# A nanobody against a PFL_4709 family protein

The binder covers a surface of strands and neighboring loops on an integrating conjugative element protein of the PFL_4709 family, from Comamonadaceae. Every structure and binding effect described here is computed, not measured.

Target: MNSFHRRALVSFALLPALIVARQVRAQAAAPILLFKVVSPRDDVVVGIEAAQLGAGATPPVQRLAAMLADKGQLTLWQYASQHGEGGALVQAPLRQVVVFRNELLRIEPYTTPLAIKAPGAAK

Starting nanobody: EVQLVESGGGVVQPGRSLRLSCAASGFTISSYSLHWVRQAPGKGLEWIGNIDRDGSTDYNPSLKSLVTISRDDSTNTLYLQMNSLRAEDTAIYYCARDSNYSGDSRMNMLYWGKGTLVTVSS

Backbone model:
Amino acid sequence: MNSFHRRALVSFALLPALIVARQVRAQAAAPILLFKVVSPRDDVVVGIEAAQLGAGATPPVQRLAAMLADKGQLTLWQYASQHGEGGALVQAPLRQVVVFRNELLRIEPYTTPLAIKAPGAAK
Amino acid sequence: EVQLVESGGGVVQPGRSLRLSCAASGFTISSYSLHWVRQAPGKGLEWIGNIDRDGSTDYNPSLKSLVTISRDDSTNTLYLQMNSLRAEDTAIYYCARDSNYSGDSRMNMLYWGKGTLVTVSS
Repeated sequence: MNSFHRRALVSFALLPALIVARQVRAQAAAPILLFKVVSPRDDVVVGIEAAQLGAGATPPVQRLAAMLADKGQLTLWQYASQHGEGGALVQAPLRQVVVFRNELLRIEPYTTPLAIKAPGAAK
Repeated sequence: EVQLVESGGGVVQPGRSLRLSCAASGFTISSYSLHWVRQAPGKGLEWIGNIDRDGSTDYNPSLKSLVTISRDDSTNTLYLQMNSLRAEDTAIYYCARDSNYSGDSRMNMLYWGKGTLVTVSS
């Protein structure tokens, strides 16, 4: 999808007035979105690829909540602050957890200054 | 609404001391483990230490002789005392709130402040 129809294009191609939009590629594939799952017992951070939430005008947190409500349960990566290479802190997958739909559960956005690691990138 | 606001940063000469504050709102600070973390220019984030609910502290071994973490429960404020500051202590300093209920030794920092800049320069 990410392609086209940018108007402002600088072409060094001399004679053809063809203009190809130069998009600065935003973040690469499927950024990980993080959320707090808040319950009476505990709060955890979970992550999901943005692509898995689908597109839409509604905020990502609402789309995740709707997805949980629709499916009744979701398997998500729990994230934690961990020491990465060189000892620096990163926010990285800890384990997979199953989040069940529950009237007492809330999903909230989560932000962190830590670099966020994708599942399977641990090596 | 949980908020953490760091303050006390600024420019300071090498060899001096500086105390940073982290004002907490929306929760009682003695109910959670709280952390200090810093990021020097061009580097990753470095854990400084924490203070647990019972007031016990733990520190990054490389910084242990230079820092002290404390809190004032009556003002709901976390502190970082830094001594004998060096140019390499120039960084953005963050406070963060950990989970009460993590089942392992990893940190589960749920809330972060926006940071305060400390510049150590002659």

Numbering is sequential along each chain, not an antibody scheme. In the binder's framework, Val37, Leu45 and Trp47 rest against target Leu89, while binder Trp112 covers target Tyr110, Thr112, Pro113 and Leu114. The binder's CDR3 loop meets more polar ground, including target Lys36, Asp42, Asp43, Ser81 and Arg95.

## The strands around target Ser81 and Arg95

According to the model, M107I decreases binding. Binder Met107 forms a backbone hydrogen bond with the backbone of target Ser81, but the variant cannot be placed reliably. Isoleucine offers the same backbone groups, so its branch close to the main chain may be the obstacle.

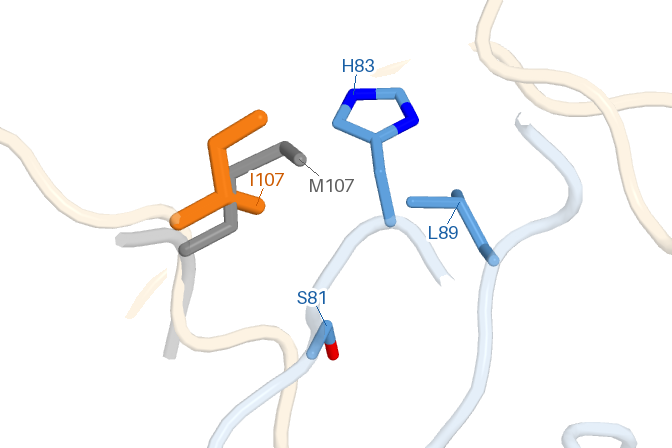
M107I is laid onto the earlier design's pose, with the old side chain gray, the new one orange and target Ser81, His83 and Leu89 blue. Throughout, dashed lines are the polar contacts of just the one model drawn; a bond that most other predictions lack is treated as absent in the text.

The next variant, R106Y with M107L, is predicted to bind about as strongly as the start. Binder Tyr106 still lies against target Ala80 and Leu94 but loses arginine's hydrogen bond to target Gln82, and binder Tyr101 leaves target Asp42. Binder Leu107 keeps the backbone bond, suggesting that a more distant branch is tolerated. Neither edit is kept.

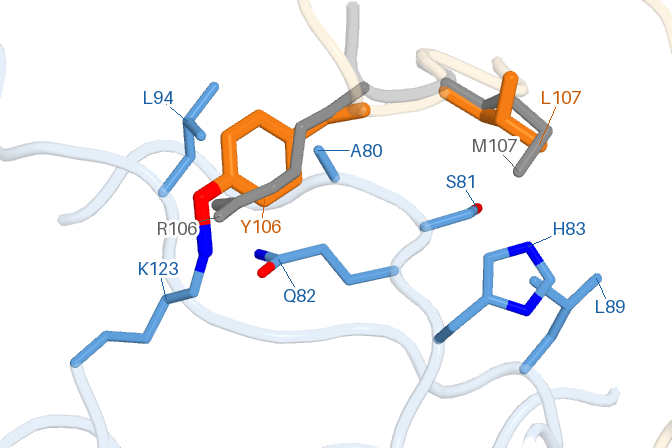
R106Y and M107L are shown with target Ala80, Ser81, Gln82 and Leu94.

With G103R and R106E, predicted binding improves over the start. Binder Glu106 still touches target Leu94 and trades contacts with target Ala80 and Gln82 for a salt bridge to target Arg95. Binder position 103 has no steady contact before or after, so the charge pairing is the likelier cause, though it is not isolated. Both edits carry forward.

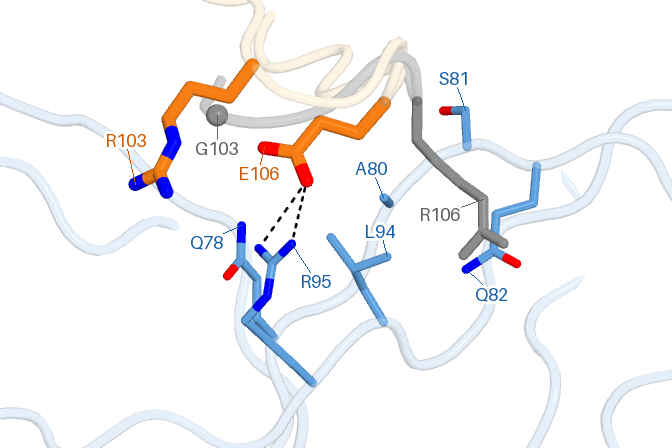
R106E and G103R are shown with target Gln82, Leu94 and Arg95.

## The Asp42 loop and nearby target strands

With Y101K, M107L and N108Y, the complex is expected to form far less readily, and the edits are dropped. No reliable arrangement emerges. Binder Asn108 hydrogen-bonds to the backbone of target Asp43 in the best design so far, and a bulky ring may not fit there, although the other edits could contribute.

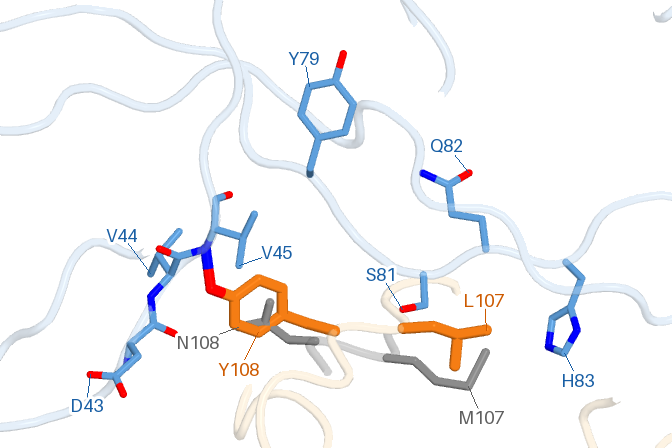
N108Y and M107L are shown with target Asp43, Val45, Tyr79 and Ser81.

In the model, Y101R, D104I and E106G together decrease binding and are set aside. Glycine at binder position 106 gives up both the packing against target Leu94 and the bridge to target Arg95, a plausible cost. Binder Ile104 only grazes that arginine, and binder Arg101 finds no steady partner.

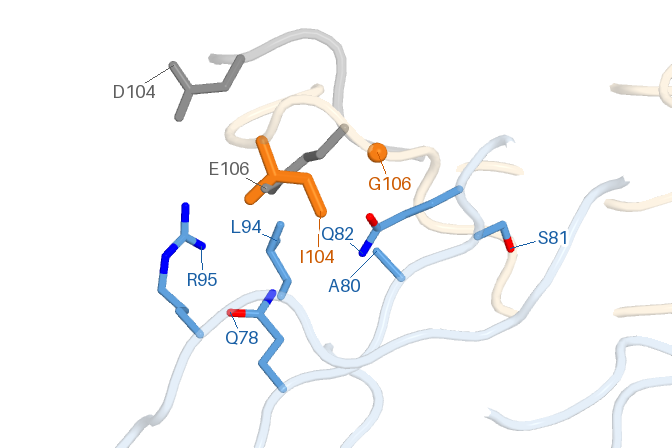
E106G and D104I are shown with target Ala80, Leu94 and Arg95.

A variant carrying Y101R, S102R and S105D is predicted to bind more strongly than the best design so far, and replaces it. Where binder Tyr101 merely brushes target Asp42, arginine packs against it and forms a salt bridge. Binder positions 102 and 105 remain without steady contacts. Positive charge plausibly suits this acidic spot, but Y101R makes no such bridge in the previous variant, so context seems to matter.

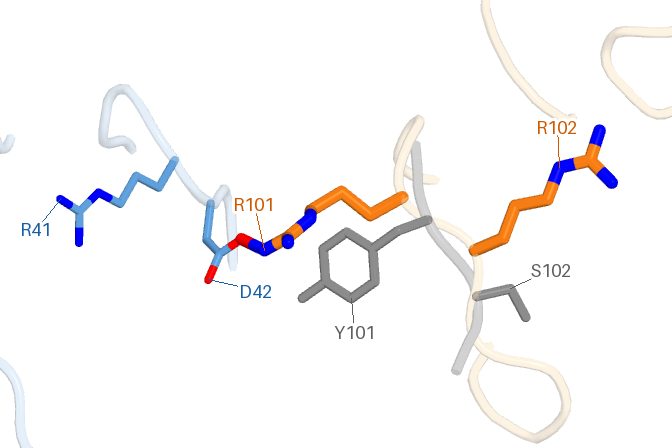
Y101R and S102R are shown with target Arg41 and Asp42.

## Across the target from Lys36 to Arg95

For M109L with L110A, computed binding improves, and both edits are kept. Binder Leu109 preserves methionine's contacts with target Ser81 and Tyr110. Alanine at binder position 110 gives up leucine's packing against target Asp43 and Val44. That aspartate now gains a salt bridge from binder Arg97, plus packing and a hydrogen bond from binder Tyr111. The smaller side chain may make room for these polar partners.

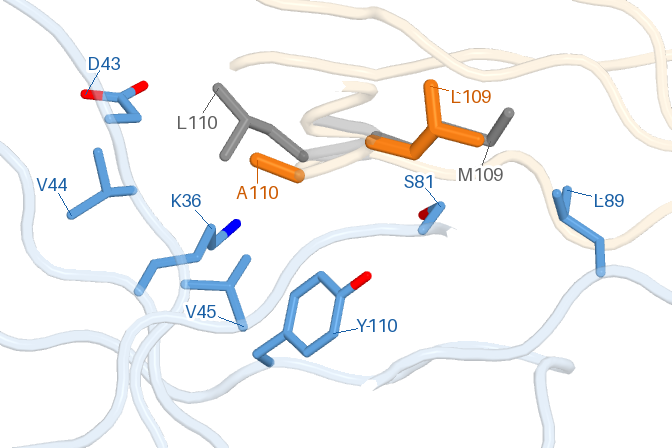
L110A and M109L are shown with target Lys36, Asp43, Ser81 and Tyr110.

After E106R and Y111M, the modelled complex forms far less readily, so neither stays. Binder Arg106 puts a like charge beside target Arg95 in place of a salt bridge. Binder Met111 loses tyrosine's hold on target Lys36 and Asp43, and binder Arg102 comes close to target Arg41. Repulsion and lost contacts probably both contribute.

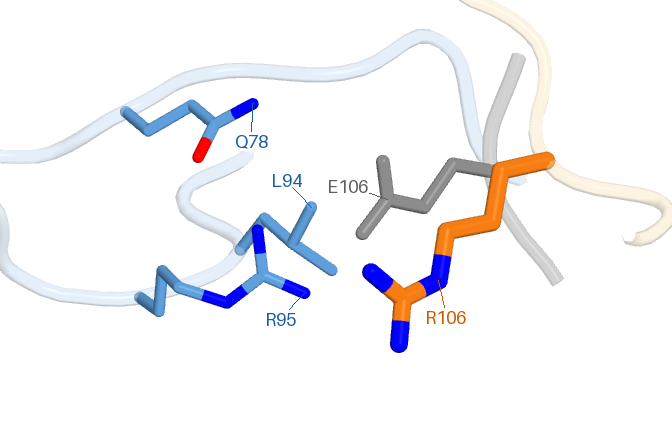
E106R is shown with target Gln78, Leu94 and Arg95.

The model has M107T with N108W decreasing binding sharply, with no dependable placement, and both are discarded. Threonine branches near the backbone as isoleucine does, which may disturb the pairing with target Ser81. Tryptophan puts a large ring where asparagine bonds to target Asp43. Either could be responsible.

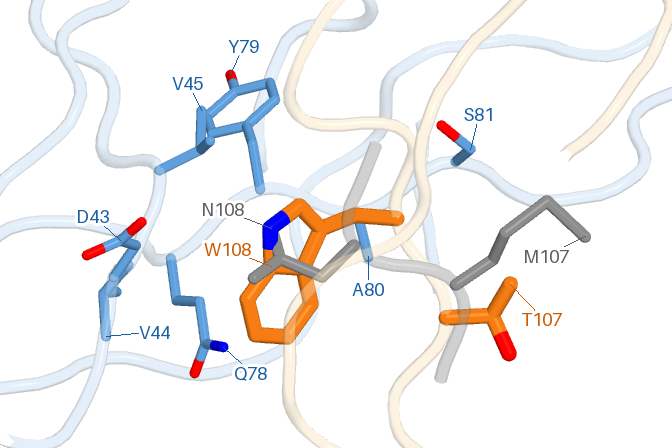
N108W and M107T are shown with target Asp43, Tyr79 and Ser81.

Next come R97T, R101G and M107V, a variant predicted to bind far more weakly and not retained. Its position on the target is uncertain. It removes binder Arg97, the partner of target Asp43, and binder Arg101, which by now sits near the like charge of target Arg41. Valine again branches near the backbone, but the effects cannot be separated.

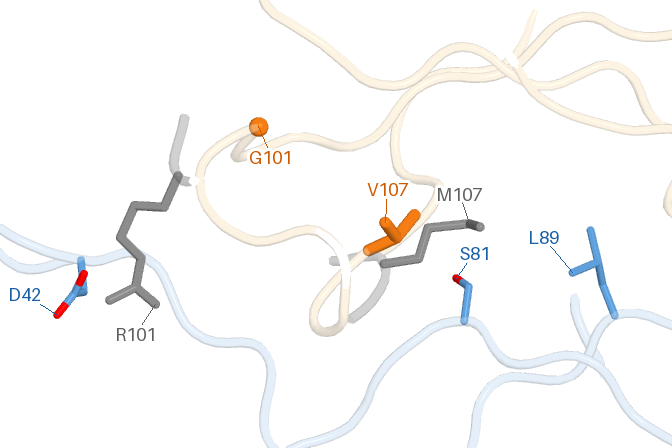
M107V and R101G are shown with target Asp42, Ser81 and Leu89.

With E106W, M107N and A110F, predicted binding deteriorates greatly, and the edits are dropped. Without a trustworthy structure, we can only infer why. The variant removes the charge facing target Arg95, puts a short polar side chain by target Ser81, and restores bulk at binder position 110.

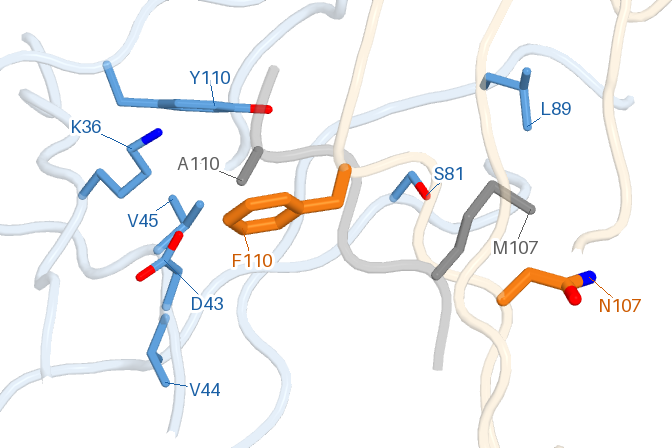
A110F and M107N are shown with target Lys36, Asp43, Ser81 and Tyr110.

Upon E106D and Y111L, the complex is predicted to form far less readily, and neither is kept. Binder Asp106 retains glutamate's contacts with target Leu94 and Arg95, whereas binder Leu111 holds nothing steadily. Binder Arg97 and Asn108 also release target Asp43, and binder Tyr94 leaves target Pro113. Suspicion falls mainly on losing binder Tyr111, though that edit is not tested alone.

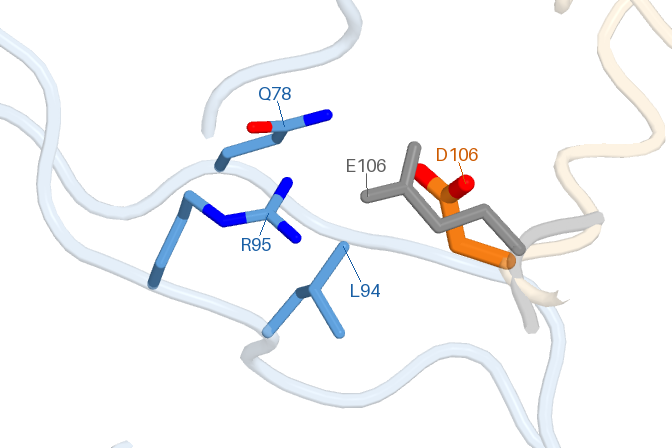
E106D is shown with target Gln78, Leu94 and Arg95.

## Target Ser81 and the stretch from Arg41 to Val45

According to the model, R101S with M107I greatly decreases binding, and the pair is rejected. No convincing bound structure results. Serine should relieve any repulsion from target Arg41, so the isoleucine facing target Ser81, already unfavorable by itself, is the likelier cause.

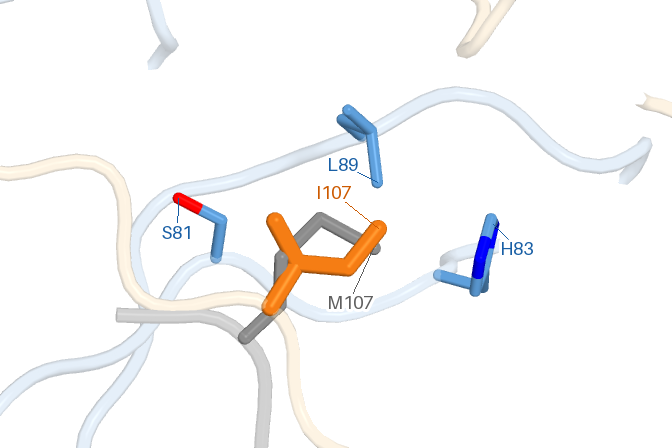
M107I is shown with target Ser81, His83 and Leu89.

The variant combining N100R, M107L and N108T is computed to bind more weakly and is left behind. Binder Leu107 keeps the contacts with target Ser81, and binder position 100 only skims target Arg41 either way. Binder Thr108 exchanges the hydrogen bond to target Asp43 for glancing contacts, which may explain the decline.

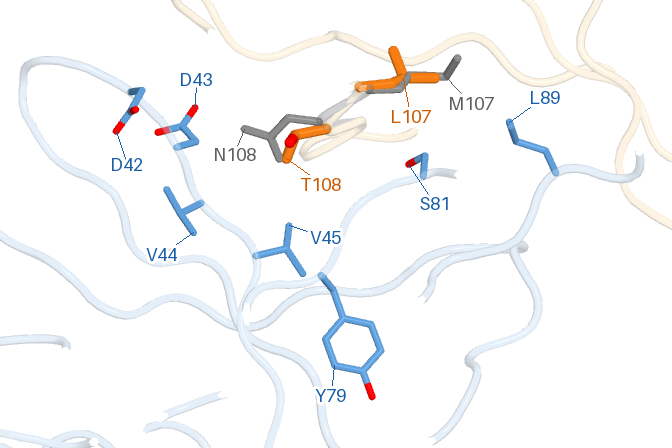
M107L and N108T are shown with target Asp43, Val45, Tyr79 and Ser81.

With S99L alone, predicted binding improves over the best design so far, and the edit is kept. Serine hardly reaches target Asp42, while leucine settles against target Asp43 and Val44. Binder Asn100 now touches target Asp42 and hydrogen-bonds to the backbone of target Asp43, and binder Arg102 bridges to target Asp42. In exchange, binder Arg97 and Asn108 lose their bonds to target Asp43, and binder Tyr94 leaves target Pro113. The benefit probably combines added packing with a rearranged loop.

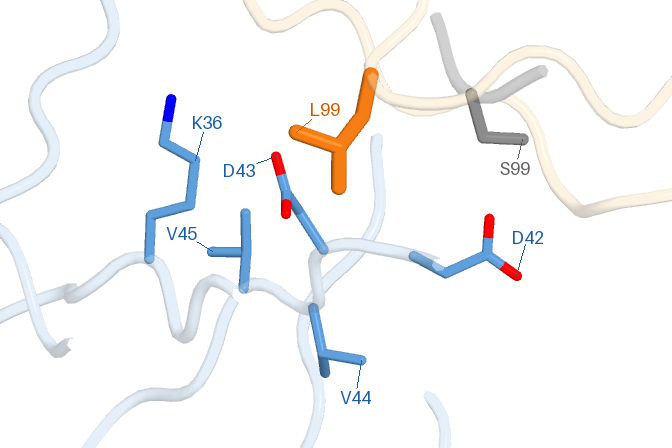
S99L is shown with target Asp42, Asp43 and Val44.

## The interface as a whole

This last variant is the best overall and is predicted to bind far better than the start. It carries S99L, Y101R, S102R, G103R, S105D, R106E, M109L and L110A.

Final design: EVQLVESGGGVVQPGRSLRLSCAASGFTISSYSLHWVRQAPGKGLEWIGNIDRDGSTDYNPSLKSLVTISRDDSTNTLYLQMNSLRAEDTAIYYCARDLNRRRDDEMNLAYWGKGTLVTVSS

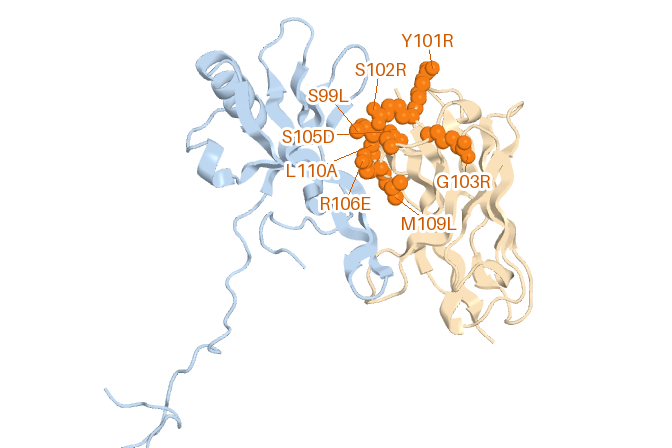
The final complex is shown with the target pale blue, the binder pale orange and side chains that differ from the start as orange spheres.

The predictions favor a binder whose hydrophobic framework residues, Val37, Leu45, Trp47 and Trp112, cover target Leu89, Pro113 and Leu114, while CDR3 matches the local charges. That means binder Glu106 opposite target Arg95, and an arginine at binder position 101 or 102 within reach of target Asp42. Near target Asp43 and Val44, they favor leucine at binder position 99 and, less certainly, a small side chain at 110.

They also favor retaining binder Met107 against target Ser81, with leucine apparently tolerated. Binder Asn108, finally bonded to target Tyr79 and Gln91, and binder Tyr111, bonded to target Lys36, appear worth preserving too. In the binder, avoid branching near the backbone or a short polar side chain at 107, large rings at 108, and loss of the negative charge at 106. Only S99L and M107I are tested alone, so the other preferences are inferred from contacts and combined edits.